Fitting an antibody to an acidic site on a DUF4303 protein

A surface that mixes acidic side chains, small nonpolar patches and an exposed strand poses an awkward chemical problem. A binder has to cover the greasy parts while offering partners to the polar groups it takes away from water. Here that surface belongs to a DUF4303 domain-containing protein from Streptomyces, and the binder is an antibody Fv.

The target sequence, possibly one domain of the protein: MSFDWAGLEQAVQDQLTGFVRRMRAEHPDDRLYAAALHAFHAETGSVIAWPLVGVAGERAVASAAGDRFTPGELRWSPADWPWQLDPGPAEDAWAARLEEAATADGGRRWEPVHARYLRTVVPPCPWARAPAS

The starting antibody: VH: EVQLQESGPSLVKPSQTLSLTCSVTGDRFTYYYESWIRKFPGNKLEYMGYIKVFGSTEYHPSLKSRISITRDTSKNQHYLQLSSVTTEDTATYYCANSRMRYWGEGTLVTVSA VL: DIVLTQSPATLSVTPGDSVSLSCRASQSVLKLLHWYQQKSHESPRLLIKYAKRLMSGIPSRFSGSGSGTDFTLSINSVETEDFGMYFCQQSFNDTFTFGGGTKLEIK

Predicted structure:
């Protein structure tokens, strides 16, 4: 019984693409330069939880920095970006199927499955190209 | 924290369209899929559908021909429309985020001639 | 269509009793089974996600168990504020079916 890795990859891409599209639509005057998955720290041993998605815009990050940080300090810190997407039901279903696969066979599958999961969902998408106007 | 509040008419006549608004306030750093749920007399809950982050929708099959969920991001609101209502649509209507961590207070809608 | 069957429909107990509420799915929903409490005139309140994960702010007397098709919500030493309706809900597919509920009432 093989896990559907292509489907997982597509689900990640759909989530990233959808959120980026929404942030472009809602913030047309900002230049979006990055999107990232983060907050993997909620995953331990036998548990897989889907990460948060952050999207960074030049103006939004500068505004969020305030007087405590420079914009450079927040530029590549997804947890501090103002726009965050919480996982939805589709992502929950993928996490549940993946956790089942990773905890199968008395736990022997954890390391290889979890490592592949991270490789699949951590595609840095340094979306640093300036968007067309 | 996120707060959700439903608004709209409490009485709708049969064959009309029920229209409700969900207003979202509070911490706006996190984005959610947005859902509608209803509770019938007799304590039965029915998940009606949701609108995804990019605006595509998924609806319960029994409602698909008469339900519409839409969003206005500039107002931080999302909307439920249910057409061709009957007395069987009398229920308390809730909006919630997609993982149902945050719920509105609910609004009773009565469908009556 | 995934059907969730909750039993019993009503459970009458005295504060201090320990109880178990059952939810059975017509097909496997993996761990994607969630528990809600709804008291009179309130919105549903999420107690447990993913069969077993207690939500922040929920008292530790609540616990969940099960996977696949058979799930249990347990309340150790029921308190007076626990009386009300309890619903299970699946998120395995897009119908997000709720169970019919169990009413927990004072004996």
């Amino acid at each position: 019984m093989s896990f559907d890795w292509a489907g997982l990859e597509q689900a990640v891409q759909d989530q990233l693409t959808g959120f980026v599209r929404r942030m472009r639509a809602e913030h047309p005057d900002d230049r979006l330069y990055a999107a990232a998955l983060h907050a993997f720290h909620a995953e331990t041993g036998s548990v897989i939880a889907w990460p948060l998605v952050g999207v960074a815009g030049e103006r939004a990050v500068a505004s969020a920095a305030g007087d405590r940080f420079t914009p450079g300090e927040l530029r590549w810190s997804p947890a501090d970006w103002p726009w965050q997407l919480d996982p939805g039901p589709a992502e929950d279903a993928w996490a549940a199927r993946l956790e089942e696969a990773a905890t199968a066979d008395g736990g022997r599958r954890w390391e290889p499955v979890h490592a592949r999961y991270l490789r699949t969902v951590v595609p840095p998408c340094p979306w640093a190209r300036a968007p067309a106007s | 924290e996120v707060q959700l509040q439903e608004s709209g008419p409490s009485l709708v006549k049969p064959s009309q369209t029920l229209s409700l608004t969900c207003s979202v306030t509070g911490d706006r750093f996190t984005y959610y899929y947005e859902s509608w749920i209803r509770k019938f007399p007799g304590n039965k809950l029915e998940y009606m559908g949701y609108i995804k982050v990019f605006g595509s929708t998924e609806y319960h099959p029994s409602l698909k021909s008469r339900i519409s969920i839409t969003r206005d991001t500039s107002k931080n609101q999302h909307y439920l429309q249910l057409s061709s209502v009957t007395t069987e649509d009398t229920a308390t209507y809730y909006c919630a985020n997609s993982r149902m961590r945050y719920w509105g207070e609910g609004t009773l809608v009565t469908v009556s001639a | 269509d995934i059907v969730l069957t909750q039993s019993p429909a009503t459970l009458s107990v005295t504060p201090g009793d320990s109880v178990s509420l059952s939810c059975r799915a017509s097909q496997s929903v993996l761990k994607l089974l969630h528990w809600y409490q709804q008291k009179s005139h309130e919105s549903p309140r999420l107690l447990i996600k993913y069969a077993k994960r207690l939500m922040s702010g929920i008292p530790s007397r609540f616990s969940g168990s099960g996977s696949g098709t058979d799930f249990t919500l347990s309340i150790n030493s029921v308190e007076t504020e626990d009386f009300g309706m309890y619903f299970c809900q699946q998120s395995f597919n897009d119908t997000f079916t709720f169970g019919g509920g169990t009413k927990l009432e004072i004996k």

All structures and binding effects here are computed estimates that experiments would have to confirm. H: and L: mark the antibody's heavy and light chains, target residues have no prefix, and numbering runs sequentially along each chain. Each candidate is made from the parent, the best design so far.

The first candidate combines L:K31D and L:Y50N. The original lysine forms a salt bridge with E99, and the tyrosine hydrogen-bonds to D92. One would expect this variant to bind more weakly than the parent. The antibody adopts a different pose, with L:D31 near E26, H27 and W83 and L:N50 lacking a steady partner. Repulsion between the new aspartate and E99 may contribute.

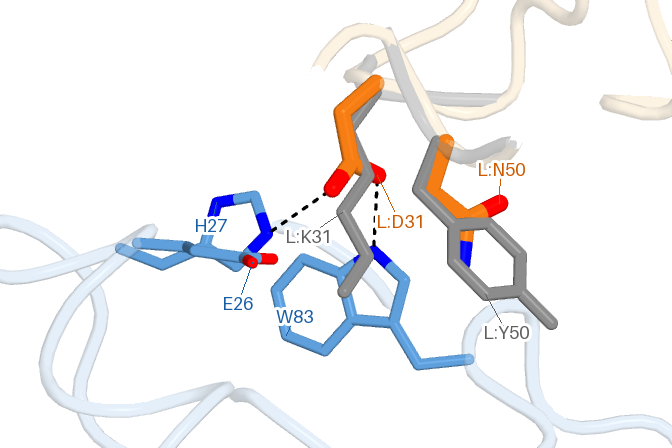
L:K31D and L:Y50N near E26, H27 and W83, with the parent overlaid on the new pose, old side chains gray, new ones orange and target residues blue. Throughout, dashed lines are the polar contacts of just the one model drawn; the description keeps to bonds found in a majority of the models.

H:Y33K and H:R99W replace a tyrosine that hydrogen-bonds to E91 and an arginine that pairs with D86 and D92. In the prediction, the antibody ends up binding far worse. No reliable pose emerges, so contacts cannot show why.

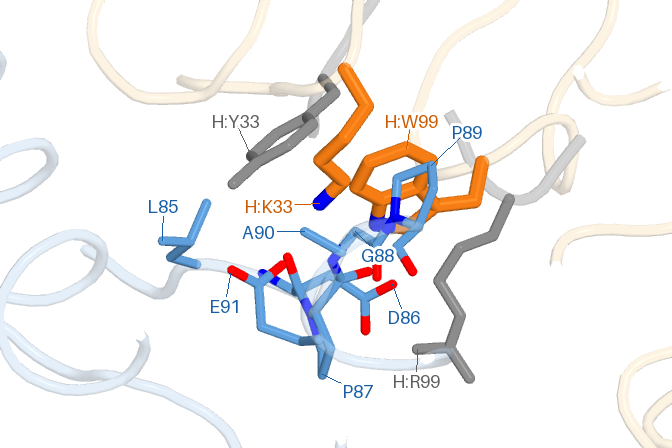
H:Y33K and H:R99W, placed on the parent's pose beside L85 through E91.

L:L32Y and L:K49Y change a leucine resting against D92, A93 and A96 and a framework lysine that grazes D92. With both applied, predicted binding is sharply reduced. The complex is too uncertain to read, though a tyrosine may be too bulky where the leucine meets the helix.

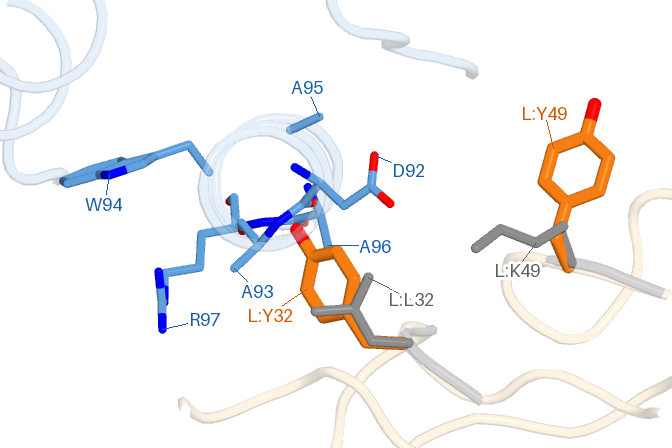
L:L32Y and L:K49Y on the parent's pose, alongside D92 through R97.

Next come H:Y31M and H:Y32F. H:Y31 lies against F19, R22, M23 and L85 and hydrogen-bonds to E26, while H:Y32 touches D86. This candidate is expected to bind more weakly. Methionine keeps the position's backbone hydrogen bonds to Q84 and D86 but loses R22, L85 and E26. H:F32 only brushes D86, and H:Y33 loses its bond to E91. Backbone pairing apparently cannot cover these losses.

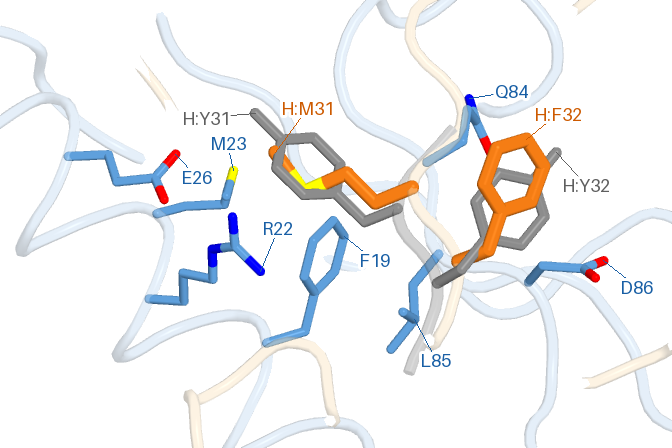
H:Y31M and H:Y32F with F19, R22, M23, E26 and Q84 through D86.

H:Y32W and L:L30N alter the tyrosine on D86 and a leucine covering A96 and R97. The modelled antibody ends up binding worse. The asparagine hydrogen-bonds to E100, but the tryptophan scarcely reaches L85 and D86. The new bond probably fails to repay the lost packing.

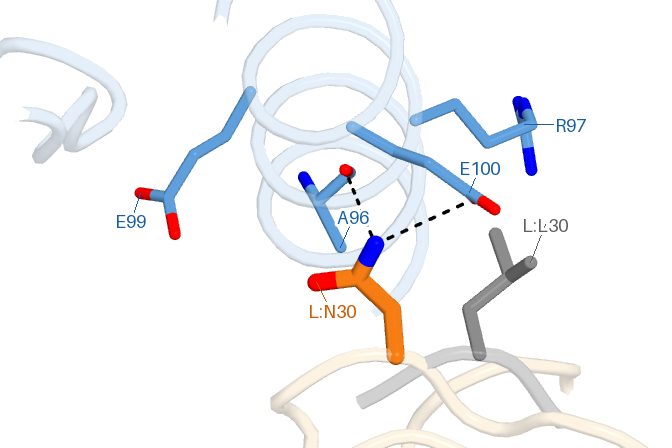
L:L30N beside A96, R97, E99 and E100.

L:L32R and L:F92N replace the leucine on D92, A93 and A96 and a phenylalanine that skims R97. With these applied, computed binding falls steeply. There is no dependable pose, although a long charged side chain seems a poor match for two alanines.

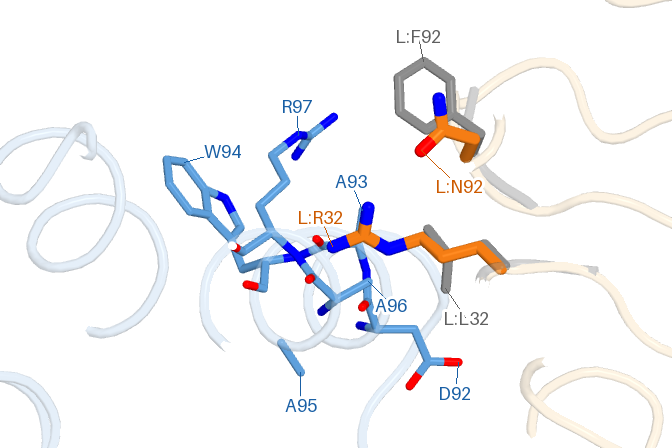
L:L32R and L:F92N on the parent's pose, next to D92 through R97.

H:F29N and H:R99W change a phenylalanine touching P82 and the arginine bridging D86 and D92. One would expect binding about as tight as the parent's, and the parent stays. H:N29 retains the backbone bond to Q84, H:W99 settles on G88 and P89, and H:R101 picks up a salt bridge to D86, which may compensate. Since H:R99W is tolerated here, H:Y33K looks the likelier culprit in their earlier pairing.

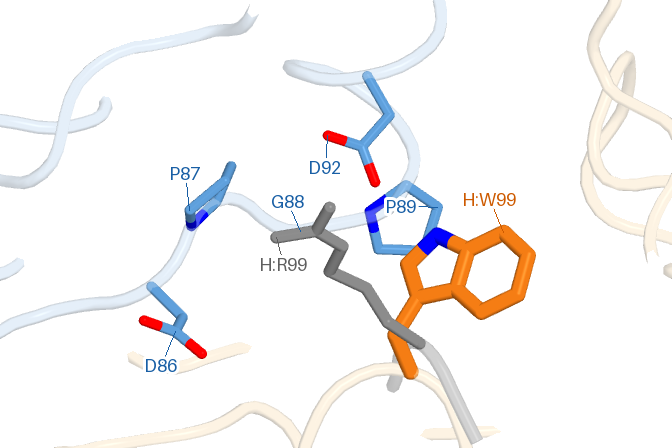
H:R99W with D86 through P89 and D92.

H:Y33H and L:L32I swap the tyrosine over G88, P89 and E91 and the leucine against the helix. The antibody is predicted to bind about as well as before, so neither is kept. Isoleucine still covers A93 and A96, histidine makes only light contacts, and H:F54 shifts from R21 toward Q15, F19 and L85. Preserving a ring and a compact nonpolar side chain may be enough.

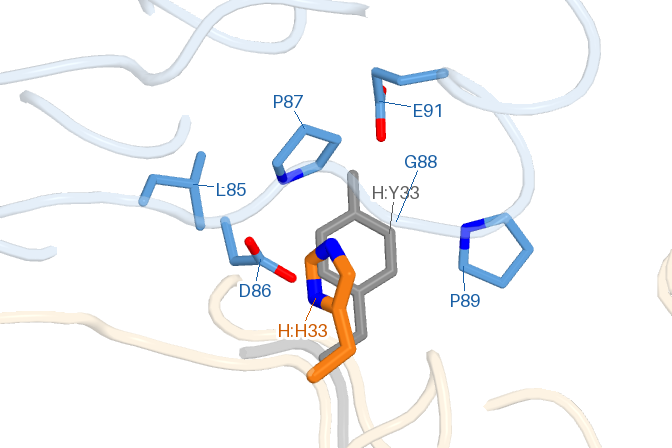
H:Y33H with L85 through P89 and E91.

L:Y50W and L:R53Q replace the tyrosine bonded to D92 and an arginine at the edge of V47. With these applied, predicted binding is enhanced, and this candidate becomes the parent. Tryptophan lies against D92 without the hydrogen bond, and glutamine has no steady contact. The broader ring may cover the surface better, but the contacts do not clearly explain the gain or assign it to either mutation.

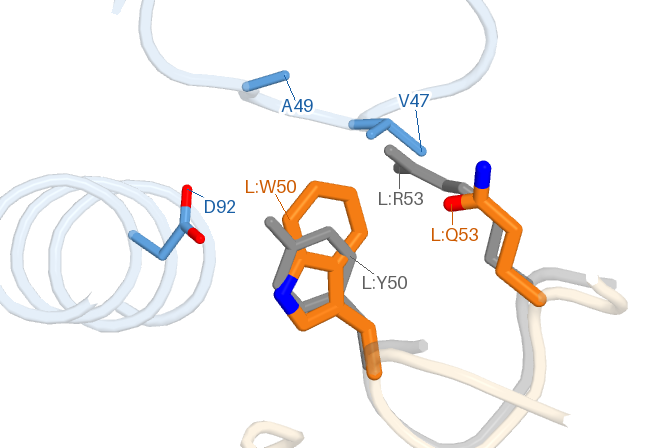
L:Y50W and L:R53Q with V47, A49 and D92.

H:Y31R and H:S98Y change the tyrosine on F19, R22 and M23 and a serine lightly touching P87 through P89. One would expect weaker binding than the new parent's. H:Y98 gains packing on G88 and P89 and a bond to D92, but H:R31 holds no steady contact and H:F29 loses its backbone bond. Releasing the strand probably outweighs the gains.

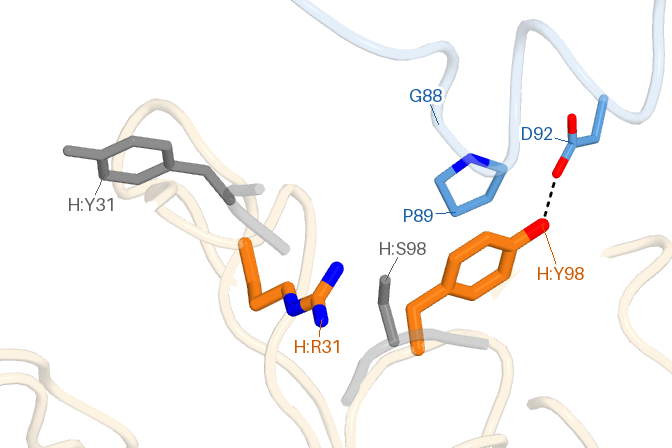
H:Y31R and H:S98Y with G88, P89 and D92, the parent overlaid on the new pose.

L:L32F and L:F96S alter the leucine on D92, A93 and A96 and a phenylalanine against P89. The antibody ends up with far worse computed binding. L:F32 sits on A95 and A96, serine gives up P89, and H:R99 loses its bridge to D86. Added bulk at one spot and lost support at the other may displace the interface.

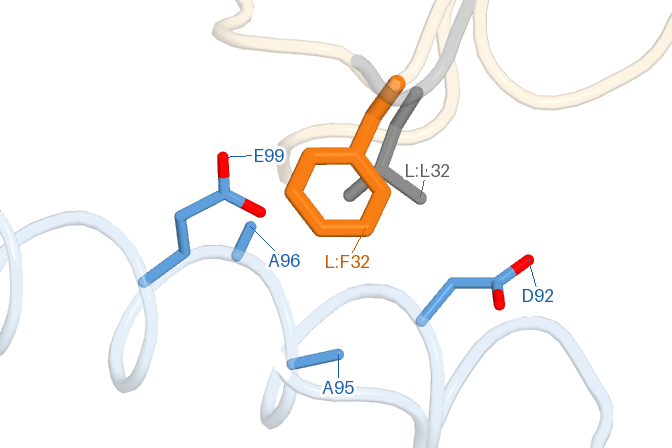
L:L32F with D92, A95, A96 and E99, the parent overlaid on the new pose.

H:Y33M and L:L32E replace the tyrosine now touching L85, G88 and E91 and the same helix-facing leucine. With both in place, predicted binding is greatly reduced. No trustworthy pose appears, but glutamate beside D92 would plausibly be repelled.

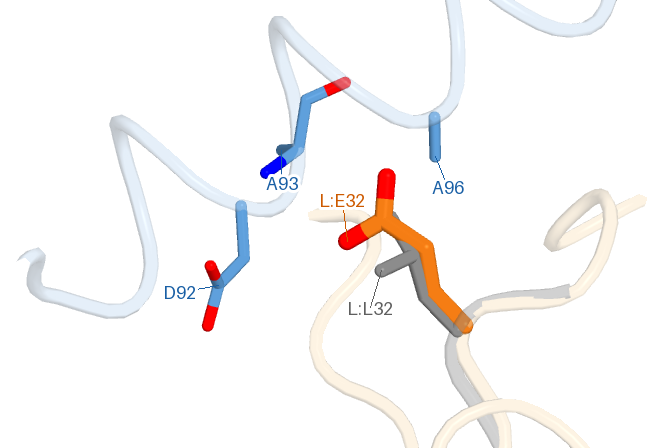
L:L32E on the parent's pose, near D92, A93 and A96.

H:Y33L and L:L32F revisit those contacts with E91 and the helix. This variant is expected to bind much more weakly. Its placement is also uncertain. Both candidates carrying L:L32F fare badly, which suggests crowding, though neither isolates it.

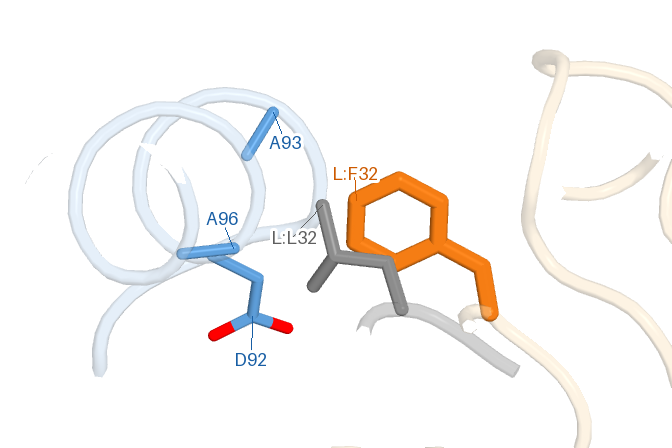
L:L32F beside D92, A93 and A96.

H:Y32D and H:V53K change the tyrosine on D86 and a valine against F19, R22 and L85. The modelled antibody ends up binding far worse. Without a reliable pose, charge repulsion is only a guess: aspartate would face D86, and lysine R22.

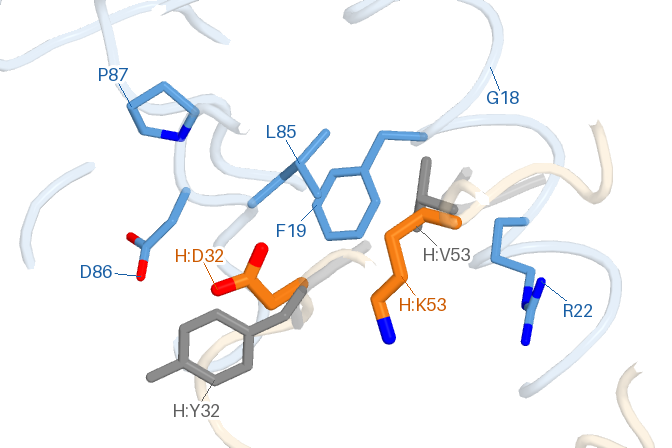
H:Y32D and H:V53K with F19, R22, L85 and D86.

H:F29L and H:Y31P replace two residues whose backbones bond to Q84, with H:Y31 also bonding to D86. With these applied, computed binding is reduced. Leucine has no steady contact, and proline merely grazes R22 and L85. Proline lacks a backbone NH, which likely helps undo the strand pairing.

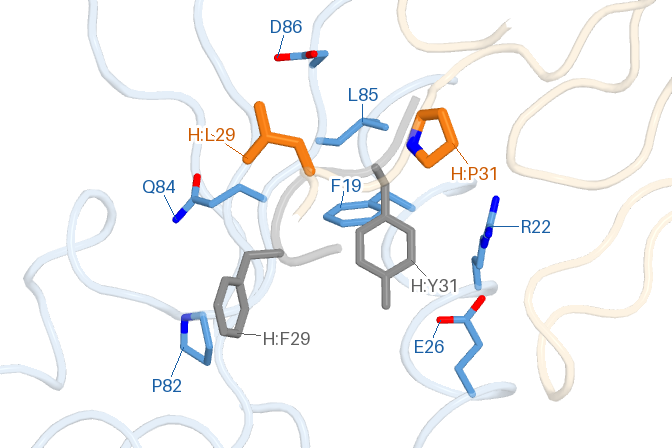
H:F29L and H:Y31P with F19, R22, E26, P82 and Q84 through D86.

H:Y31E and H:Y32K exchange the tyrosines that contact E26 and D86, respectively. One would expect this variant to bind more weakly. Glutamate keeps the backbone bonds and pairs with R22, while lysine rests on D86. However, the glutamate also sits near E26 and misses M23, which may cost more than its salt bridge earns.

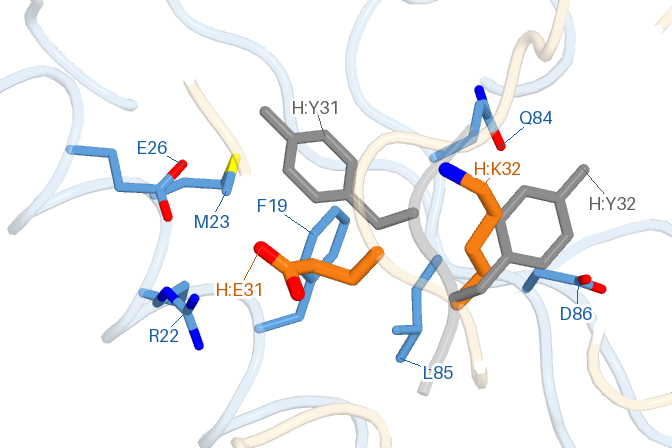
H:Y31E and H:Y32K with F19, R22, M23, E26 and D86.

H:T30I and H:R99K change a threonine brushing Q84 and D86 and the arginine paired with D86 and D92. The antibody is predicted to bind better, and both mutations are kept. Isoleucine fits against Q84 and D86. Lysine retains both salt bridges, hydrogen-bonds to the P87 backbone and lies along G88, P89 and D92. Closer packing with the charge preserved is a plausible reason, though either mutation could be responsible.

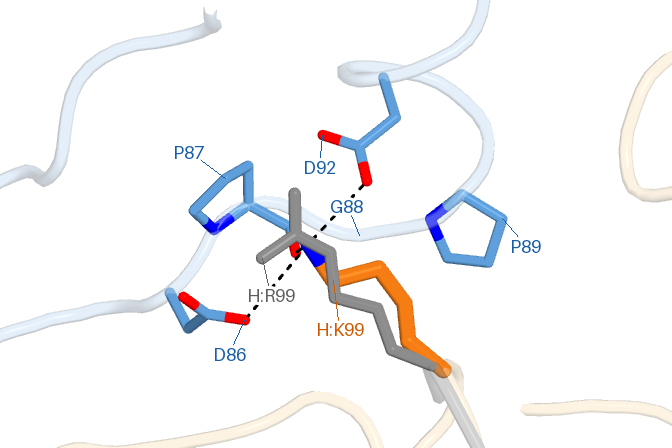
H:R99K with D86 through P89 and D92.

The best design overall carries H:T30I, H:R99K, L:Y50W and L:R53Q. It is predicted to bind far better than the start, with moderate confidence in the modelled interface.

Its sequence: VH: EVQLQESGPSLVKPSQTLSLTCSVTGDRFIYYYESWIRKFPGNKLEYMGYIKVFGSTEYHPSLKSRISITRDTSKNQHYLQLSSVTTEDTATYYCANSKMRYWGEGTLVTVSA VL: DIVLTQSPATLSVTPGDSVSLSCRASQSVLKLLHWYQQKSHESPRLLIKWAKQLMSGIPSRFSGSGSGTDFTLSINSVETEDFGMYFCQQSFNDTFTFGGGTKLEIK

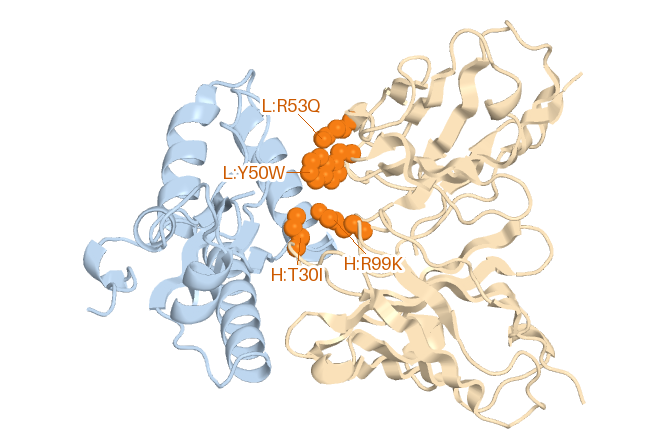
The final complex, with the target pale blue, the antibody pale orange and side chains that differ from the start as orange spheres.

Because the mutations come in pairs, lessons about single positions are inferences. The predictions favor a heavy-chain loop whose backbone pairs with Q84 and D86, with tyrosine at H:31 covering F19, R22 and M23 and reaching E26. They also favor tyrosine at H:32, a polar ring at H:33 near E91, and nonpolar packing at H:30 alongside a lysine at H:99 between D86 and D92.

On the light chain, the predictions favor compact nonpolar residues at L:30 and L:32 against the helix, a positive charge at L:31 for E99, and aromatic rings at L:50 and L:96 over D92 and P89. They argue against bulky or charged residues at L:32, new acids facing the target's own, and anything that disrupts the strand pairing.